# Sequence variants of a minibinder against RNA 2',3'-cyclic phosphodiesterase

The starting design is a 91-residue minibinder that lays a strand and a helix against the RNA 2',3'-cyclic phosphodiesterase of Bacillales.

Target sequence: MERVAHYFWAVRIPDGIKQTIHEELTRSKPIFQFKRWVDLNDYHITLAFLGAVNPQQLSSVIESVGIAIQNQKAFMLDINGLGVFGAQSSPRIFWGAVSEAAPLYKLQEIVHQTCLNEGFTLETRPYHPHITLARKWGGNEDFNVDNFVTHNPFKAKPLSFQITEIVLYKSNVENTPKYEPIATFSLV

Starting binder sequence: QELRGLVVSKDSPGDGIKRIPLSEFTSGIRWDLLQEIEESKEDTIREIADLIDDFFNNPSSKMSEREFKRELKRLIRFYFQLLDERKQLLQ

Predicted structure:
Amino acid sequence: MERVAHYFWAVRIPDGIKQTIHEELTRSKPIFQFKRWVDLNDYHITLAFLGAVNPQQLSSVIESVGIAIQNQKAFMLDINGLGVFGAQSSPRIFWGAVSEAAPLYKLQEIVHQTCLNEGFTLETRPYHPHITLARKWGGNEDFNVDNFVTHNPFKAKPLSFQITEIVLYKSNVENTPKYEPIATFSLV
Amino acid sequence: QELRGLVVSKDSPGDGIKRIPLSEFTSGIRWDLLQEIEESKEDTIREIADLIDDFFNNPSSKMSEREFKRELKRLIRFYFQLLDERKQLLQ
């Protein structure tokens, strides 16, 4: 296959939490009729998207990020809501909203700056952490904002968990699950 | 018609919906959108091929020439809409 693989740094979501998200969304599918649902093993929160990476940059950025984050502590995070993006009648992205945790933004800043120093061209817009859950509205009726407001399990009961790892993922677009861990670093 | 985000979370004031302009999206969301657009382009191409095959090669097809042209035109217009959205995201 001639496709160029994409790479991104992310915080890892614990397996038990991935399972809980999956179970909750399964119950919500009759309401949220998205066409393409993300595999539970692919849930993540992106820190920095690198795009295509040559082998020399890959080895270098793995080493540099490992050093840069070596003193960063594990921290708590909540999934506390839902979001969509796209045309309001037919959203293209459905995602889990996460709490504003200062350690997450600090970790993202460190990883982002490290990747910039390694020569990567990165997103310059403000960081907006999220968990992508599904893509492309597929319902026969337009997306219903009232359902979105009233059937939001994570708003009513936020899902709390600890972030303990960051991972460099390689995207294998033809696979399920799509994301292959290439490097993993533990937070302290 | 404009692309935008809507968020409902525990942090949203009252029962309100937080609206997020395109300018506040991170690379993660933008890459998700680009990926979705590419997937939709592939789906649309497949739908066009299926429409053509059904109209010309399915003996049980009841689609009129007028209905075929209308549906084909709709799919082509949607494909160009996807191209325009991709261009907007890459600016």

The binder's first strand and the following loop pair with the target backbone, with residues 4, 6, 8 and 10 hydrogen bonding to target Gly86, Val84, Leu82 and Asn80, respectively. Its first helix rests on target Phe49, Phe85, Ile93 and His130 and presents acidic side chains to target Lys35, Arg36, Arg92 and Arg135.

All structures here, and every gain, loss or lack of effect, are computed estimates rather than measurements. Each variant is made from and compared with the current lead, the best design up to that point.

## 1. Glutamine 35 to tyrosine

Mutating glutamine 35 to tyrosine leaves predicted binding about the same. In the first helix, the glutamine only grazes target Arg135, Lys178 and Tyr179, whereas tyrosine reaches target Ser171 with a hydrogen bond. The added bond brings no evident benefit, and the starting design remains the lead.

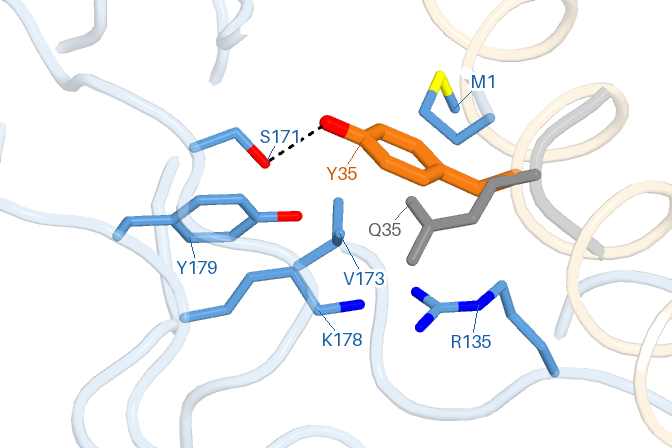
Glutamine 35 (gray) to tyrosine (orange), with target residues in blue, including Arg135, Ser171 and Tyr179. Only one of the repeated predictions is pictured each time, with dashes for its possible hydrogen bonds; the text follows the consensus of the predictions, so the two can differ.

## 2. Arginine 4 to valine

Changing arginine 4 to valine gives a far better predicted binder. Both residues make the same backbone hydrogen bond to target Gly86, but further along the strand binder Leu6 and Val7 gain packing on target Val145 and Gly83. A compact, beta-branched side chain may steady the strand in its pairing conformation. This variant becomes the current lead.

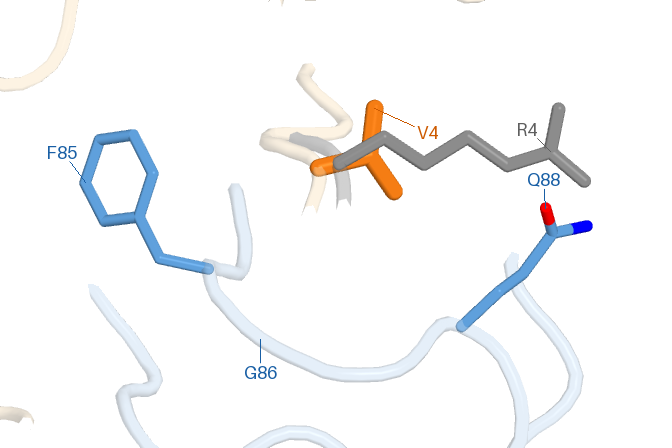
Arginine 4 to valine, beside target Phe85, Gly86 and Gln88.

## 3. Leucine 33 to arginine

The mutation of leucine 33 to arginine is predicted to impair binding severely. From the first helix, leucine nestles against target Phe85, Arg92 and Ile93. Arginine gives up that packing and brings a positive charge close to target Arg92, so lost hydrophobic contact and repulsion probably both contribute.

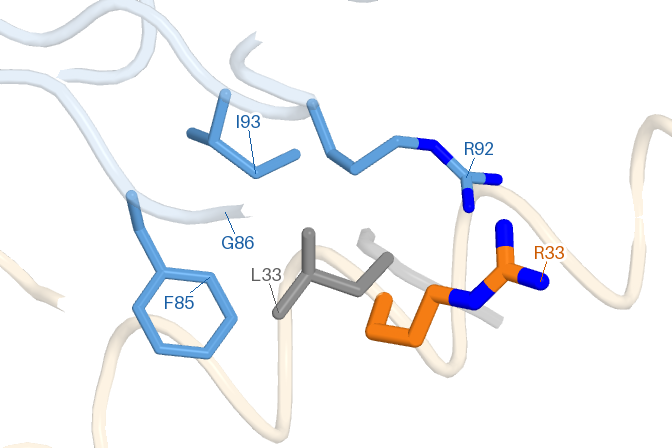
Leucine 33 to arginine, with target Phe85, Arg92 and Ile93.

## 4. Valine 4 to tyrosine

By the model, changing valine 4 to tyrosine makes the design far less likely to bind. Tyrosine keeps the backbone bond to target Gly86 and adds packing and a hydrogen bond with target Gln88, while binder Leu6 loses its contact with that residue. The large ring may make its own contacts at the expense of the strand's overall fit.

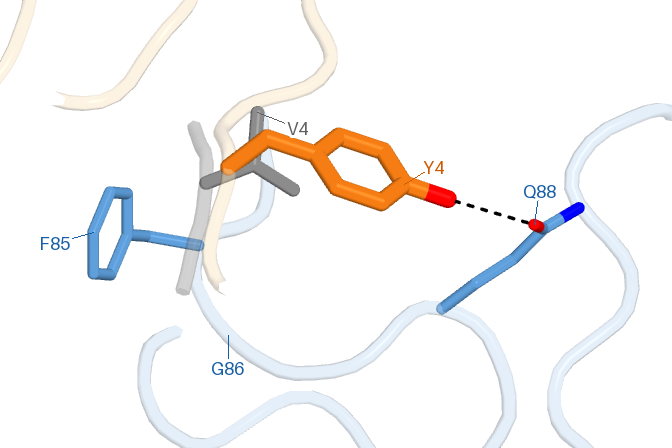
Valine 4 to tyrosine, near target Phe85, Gly86 and Gln88.

## 5. Isoleucine 29 to histidine

Isoleucine 29 to histidine has little effect on predicted binding. Histidine preserves the packing of this helix position on target Phe85 and His130 and adds a hydrogen bond to the latter. The cost of shielding a polar ring from water may cancel that gain. The current lead keeps isoleucine.

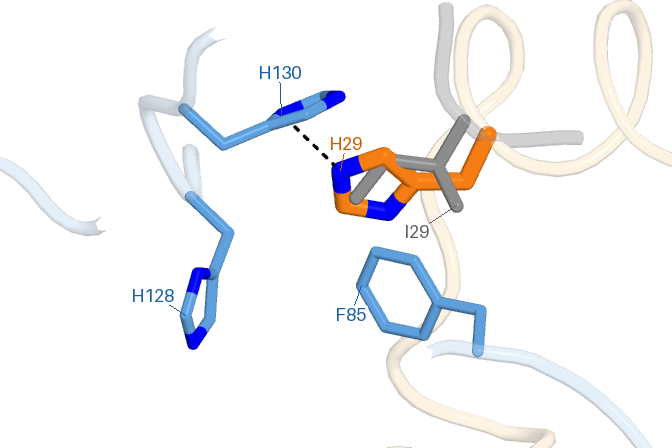
Isoleucine 29 to histidine, with target Phe85, His128 and His130.

## 6. Arginine 30 to aspartate

The variant carrying arginine 30 to aspartate is expected to be a weaker binder. Early in the first helix, arginine forms a salt bridge with target Glu123 and packs against target Arg125 despite their like charges. Aspartate bridges to target Arg125 instead but sits near the acidic Glu123. One charge conflict replaces another, and the lost packing may tip the balance.

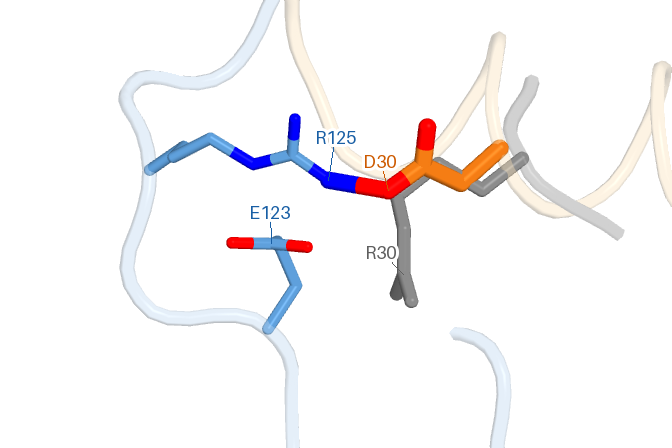
Arginine 30 to aspartate, beside target Glu123 and Arg125.

## 7. Serine 27 to lysine and arginine 30 to alanine

Together, serine 27 to lysine and arginine 30 to alanine yield a poorer predicted binder. At the start of the helix, position 27 trades contacts with target Phe49 and Glu123 for one with target Pro126. Alanine cannot keep the salt bridge to target Glu123. Either mutation, or both, could be responsible.

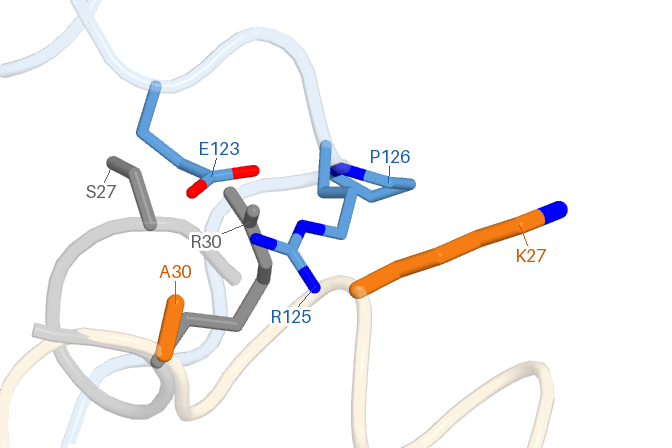
Serine 27 to lysine and arginine 30 to alanine near target Glu123, Arg125 and Pro126, with the old binder overlaid on the new pose.

## 8. Valine 4 to glutamine

Valine 4 to glutamine is predicted to impair binding. The backbone bond to target Gly86 survives, but the packing on target Val145, Gly83 and Asn80 that accompanied valine disappears. Glutamine is long and flexible like the original arginine, which supports the inference that a short, branched residue seats this strand better.

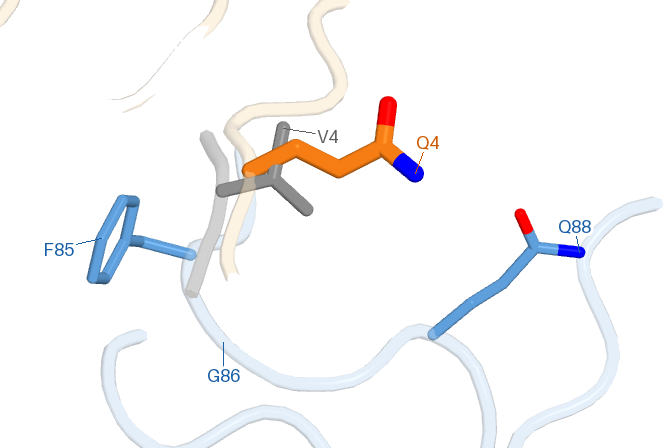
Valine 4 to glutamine, with target Phe85, Gly86 and Gln88.

## 9. Glycine 14 to leucine

Mutating glycine 14 to leucine leaves the design less likely to bind, by the model. This loop glycine hydrogen bonds through its backbone to target Lys155, whereas leucine finds no lasting contact. The loop may depend on a backbone shape that glycine adopts more readily.

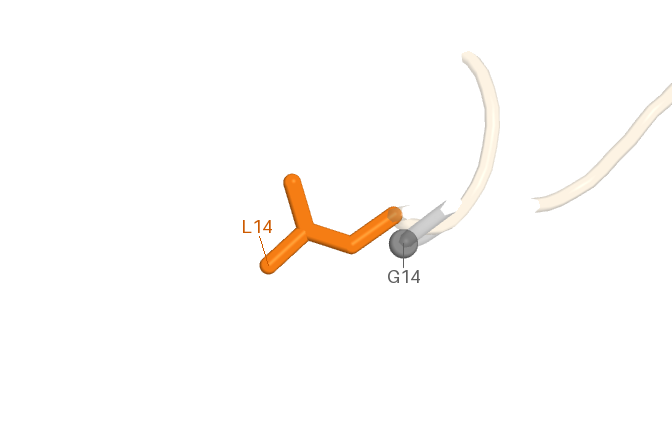
Glycine 14 to leucine, with no target residue close enough to be drawn.

## 10. Leucine 6 to lysine

Leucine 6 to lysine produces a poorer predicted binder. In the pairing strand, leucine packs against target Val84, Gln88 and Val145. Lysine retains the backbone bond to target Val84 but packs only against Val145, suggesting that its slender, charged side chain covers this largely nonpolar patch less well.

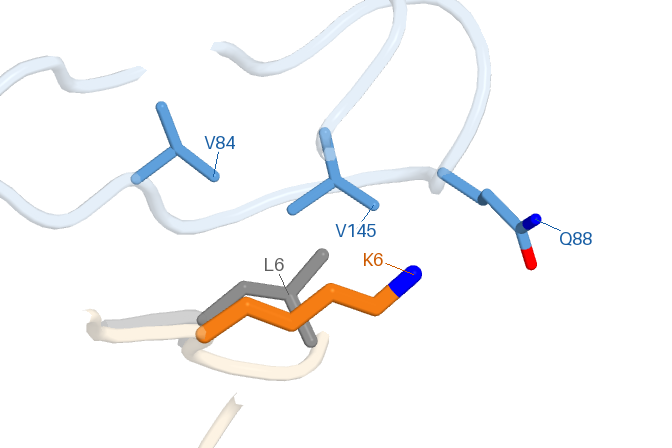
Leucine 6 to lysine, among target Val84, Gln88 and Val145.

## 11. Lysine 10 to asparagine

Lysine 10 to asparagine is predicted to improve binding. Just beyond the strand, both residues pair with and rest on target Asn80. Asparagine exchanges packing on target Pro158 for packing on target Lys155 and a hydrogen bond to its backbone, so the short amide may tie the loop to both target segments. The variant becomes the current lead.

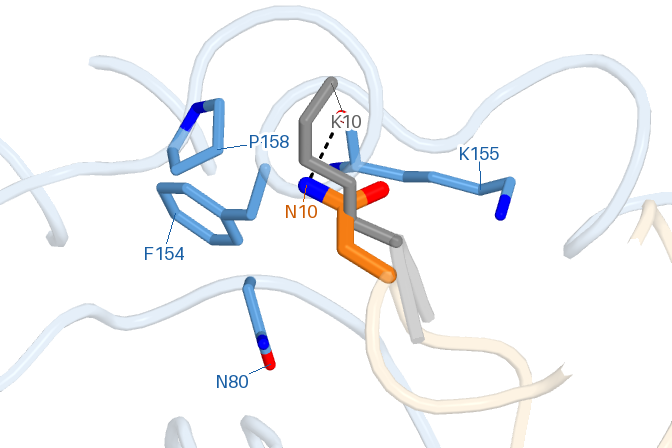
Lysine 10 to asparagine, with target Asn80, Lys155 and Pro158.

## 12. Leucine 6 to aspartate

With leucine 6 changed to aspartate, the design is expected to be a much weaker binder. Packing on target Val84, Gln88 and Val145 is lost, as is the backbone bond that lysine preserves. Aspartate is short, charged and poorly suited to strands, so it probably disturbs the pairing as well as the nonpolar contact.

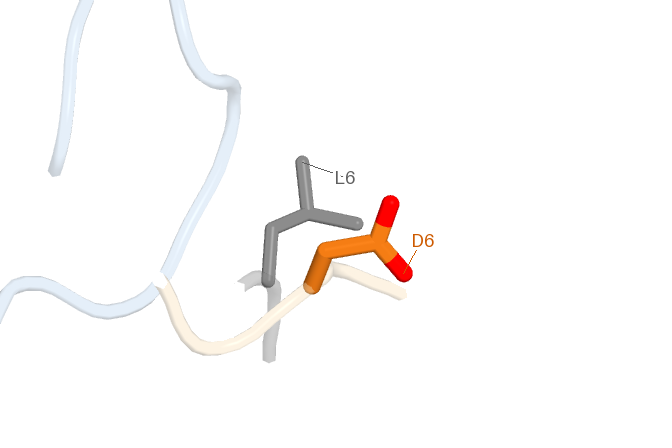
Leucine 6 to aspartate, with the old binder overlaid on the new pose and no target residue near enough to draw.

## 13. Serine 27 to lysine

On its own, serine 27 to lysine gives a far poorer predicted binder. In the current lead, serine hydrogen bonds to target Glu123 through both backbone and side chain. Lysine loses these bonds and lies against target Arg125. A small polar residue seems to fit the start of the helix better than a long cation, despite the nearby acid.

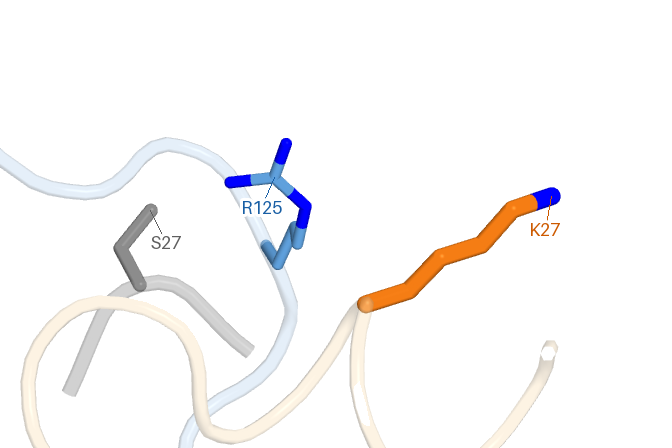
Serine 27 to lysine beside target Arg125, with the old binder overlaid on the new pose.

## 14. Aspartate 15 to glycine and aspartate 32 to glutamate

Combining aspartate 15 to glycine with aspartate 32 to glutamate is expected to make a stronger binder. Loop position 15 has little target contact in either form. In the helix, position 32 gives up a salt bridge with target Arg135 for packing on target Ile93 and hydrogen bonds to target His130 and Thr132. Glutamate's longer reach is a plausible cause, although neither mutation is tested alone. Both pass into the current lead.

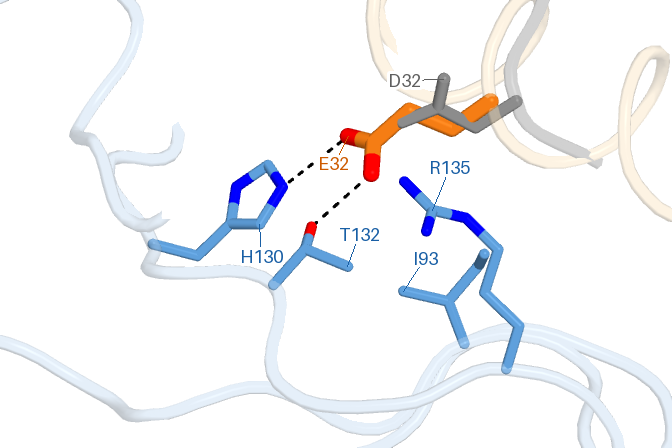
Aspartate 32 to glutamate, with target Ile93, His130, Thr132 and Arg135.

## 15. Asparagine 10 to lysine and glutamine 81 to arginine

Asparagine 10 to lysine, paired with glutamine 81 to arginine, leaves predicted binding essentially unchanged. Lysine returns to target Pro158 and drops the bond to target Lys155, while binder Arg81, in the second helix, only brushes target Ser90. Binder Gly15 gains a backbone bond to target Lys155, which may compensate, but the effects cannot be separated. Neither mutation is kept.

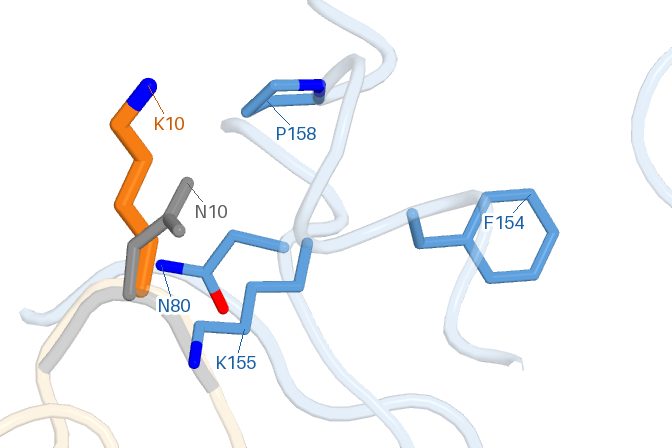
Asparagine 10 to lysine, near target Asn80, Lys155 and Pro158.

## 16. Phenylalanine 25 to glutamine and glutamate 32 to histidine

Phenylalanine 25 to glutamine and glutamate 32 to histidine are jointly predicted to impair binding greatly. Loop position 25 keeps its contacts with target Phe85 and Arg125. Histidine loses the hydrogen bonds to target His130 and Thr132 and most contact with target Ile93. This points toward position 32, though removing the aromatic ring at 25 may also matter.

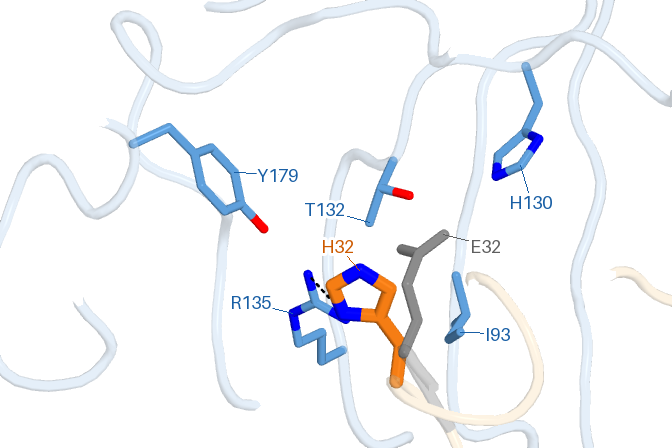
Glutamate 32 to histidine, with target Ile93, His130, Thr132 and Arg135.

## 17. Valine 4 to asparagine and threonine 26 to arginine

A variant with valine 4 to asparagine and threonine 26 to arginine is far less likely to bind, by the model. Asparagine keeps the backbone bond to target Gly86 but loses packing on target Gln88, and contacts thin along the strand. In the loop, arginine replaces packing on target Glu123 with a like charge near target Arg125. Both changes are plausible causes.

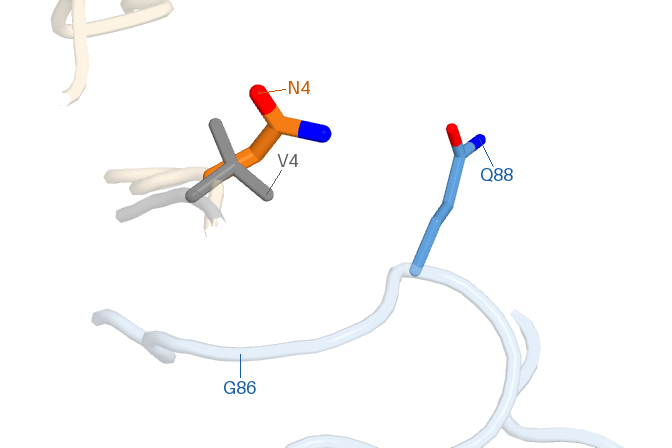
Valine 4 to asparagine, beside target Gly86 and Gln88.

## 18. Arginine 30 to isoleucine

Arginine 30 to isoleucine gives a comparable predicted binder. In the current lead, arginine no longer bridges to target Glu123 and merely lies near the like-charged target Arg125, which isoleucine scarcely reaches. There appears to be little interaction left to lose, and the lead is unchanged.

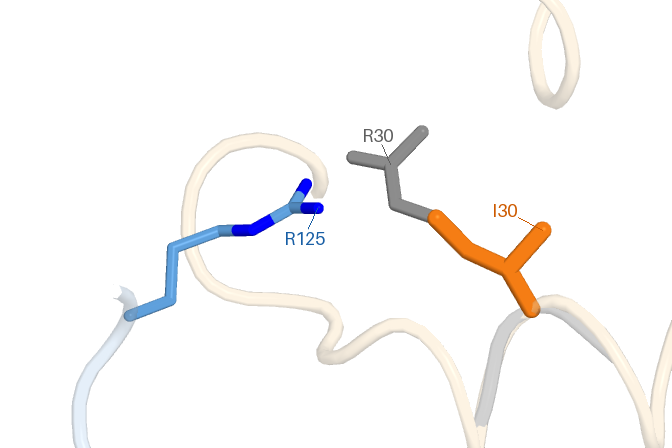
Arginine 30 to isoleucine, near target Arg125.

## The final design and what the target favors

The best design overall is variant 14, a far better predicted binder than the start, with a confidently modelled interface. It carries arginine 4 to valine, lysine 10 to asparagine, aspartate 15 to glycine and aspartate 32 to glutamate.

Final binder sequence: QELVGLVVSNDSPGGGIKRIPLSEFTSGIRWELLQEIEESKEDTIREIADLIDDFFNNPSSKMSEREFKRELKRLIRFYFQLLDERKQLLQ

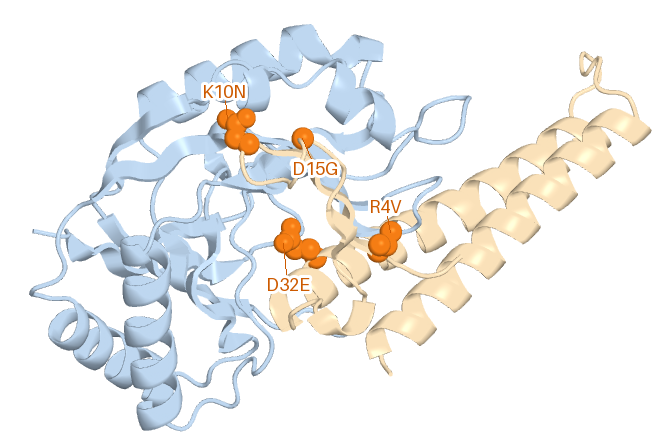
The whole final complex, with the target pale blue, the binder pale orange and the side chains that differ from the start as orange spheres.

The predictions favor a binder strand that pairs with the target backbone from Asn80 to Gly86 and carries nonpolar side chains: a compact valine at position 4 and a leucine at 6, alongside the untested Val7 and Val8. Longer or polar residues at 4 and charges at 6 fare worse. In the following loop, glycine is preferred to leucine at 14, and asparagine at 10 reaches the backbone of target Lys155, though its advantage may depend on the surrounding sequence.

Along the binder's first helix, the predictions favor a small hydrogen-bonding residue at 27 for target Glu123 and a hydrophobic leucine at 33 for target Phe85 and Ile93. Glutamate at 32 appears to suit target His130 and Thr132, on the evidence of paired mutations only. Binder Glu36, Glu39 and Asp43 complement the basic patch formed by target Arg36 and Arg92 but are not varied. Histidine at 29, isoleucine at 30 and tyrosine at 35 are tolerated without gain. The substitutions to avoid in this helix, by the model, are lysine at 27, aspartate at 30 and arginine at 33, each of which gives up a close contact and lies near a target residue of the same charge.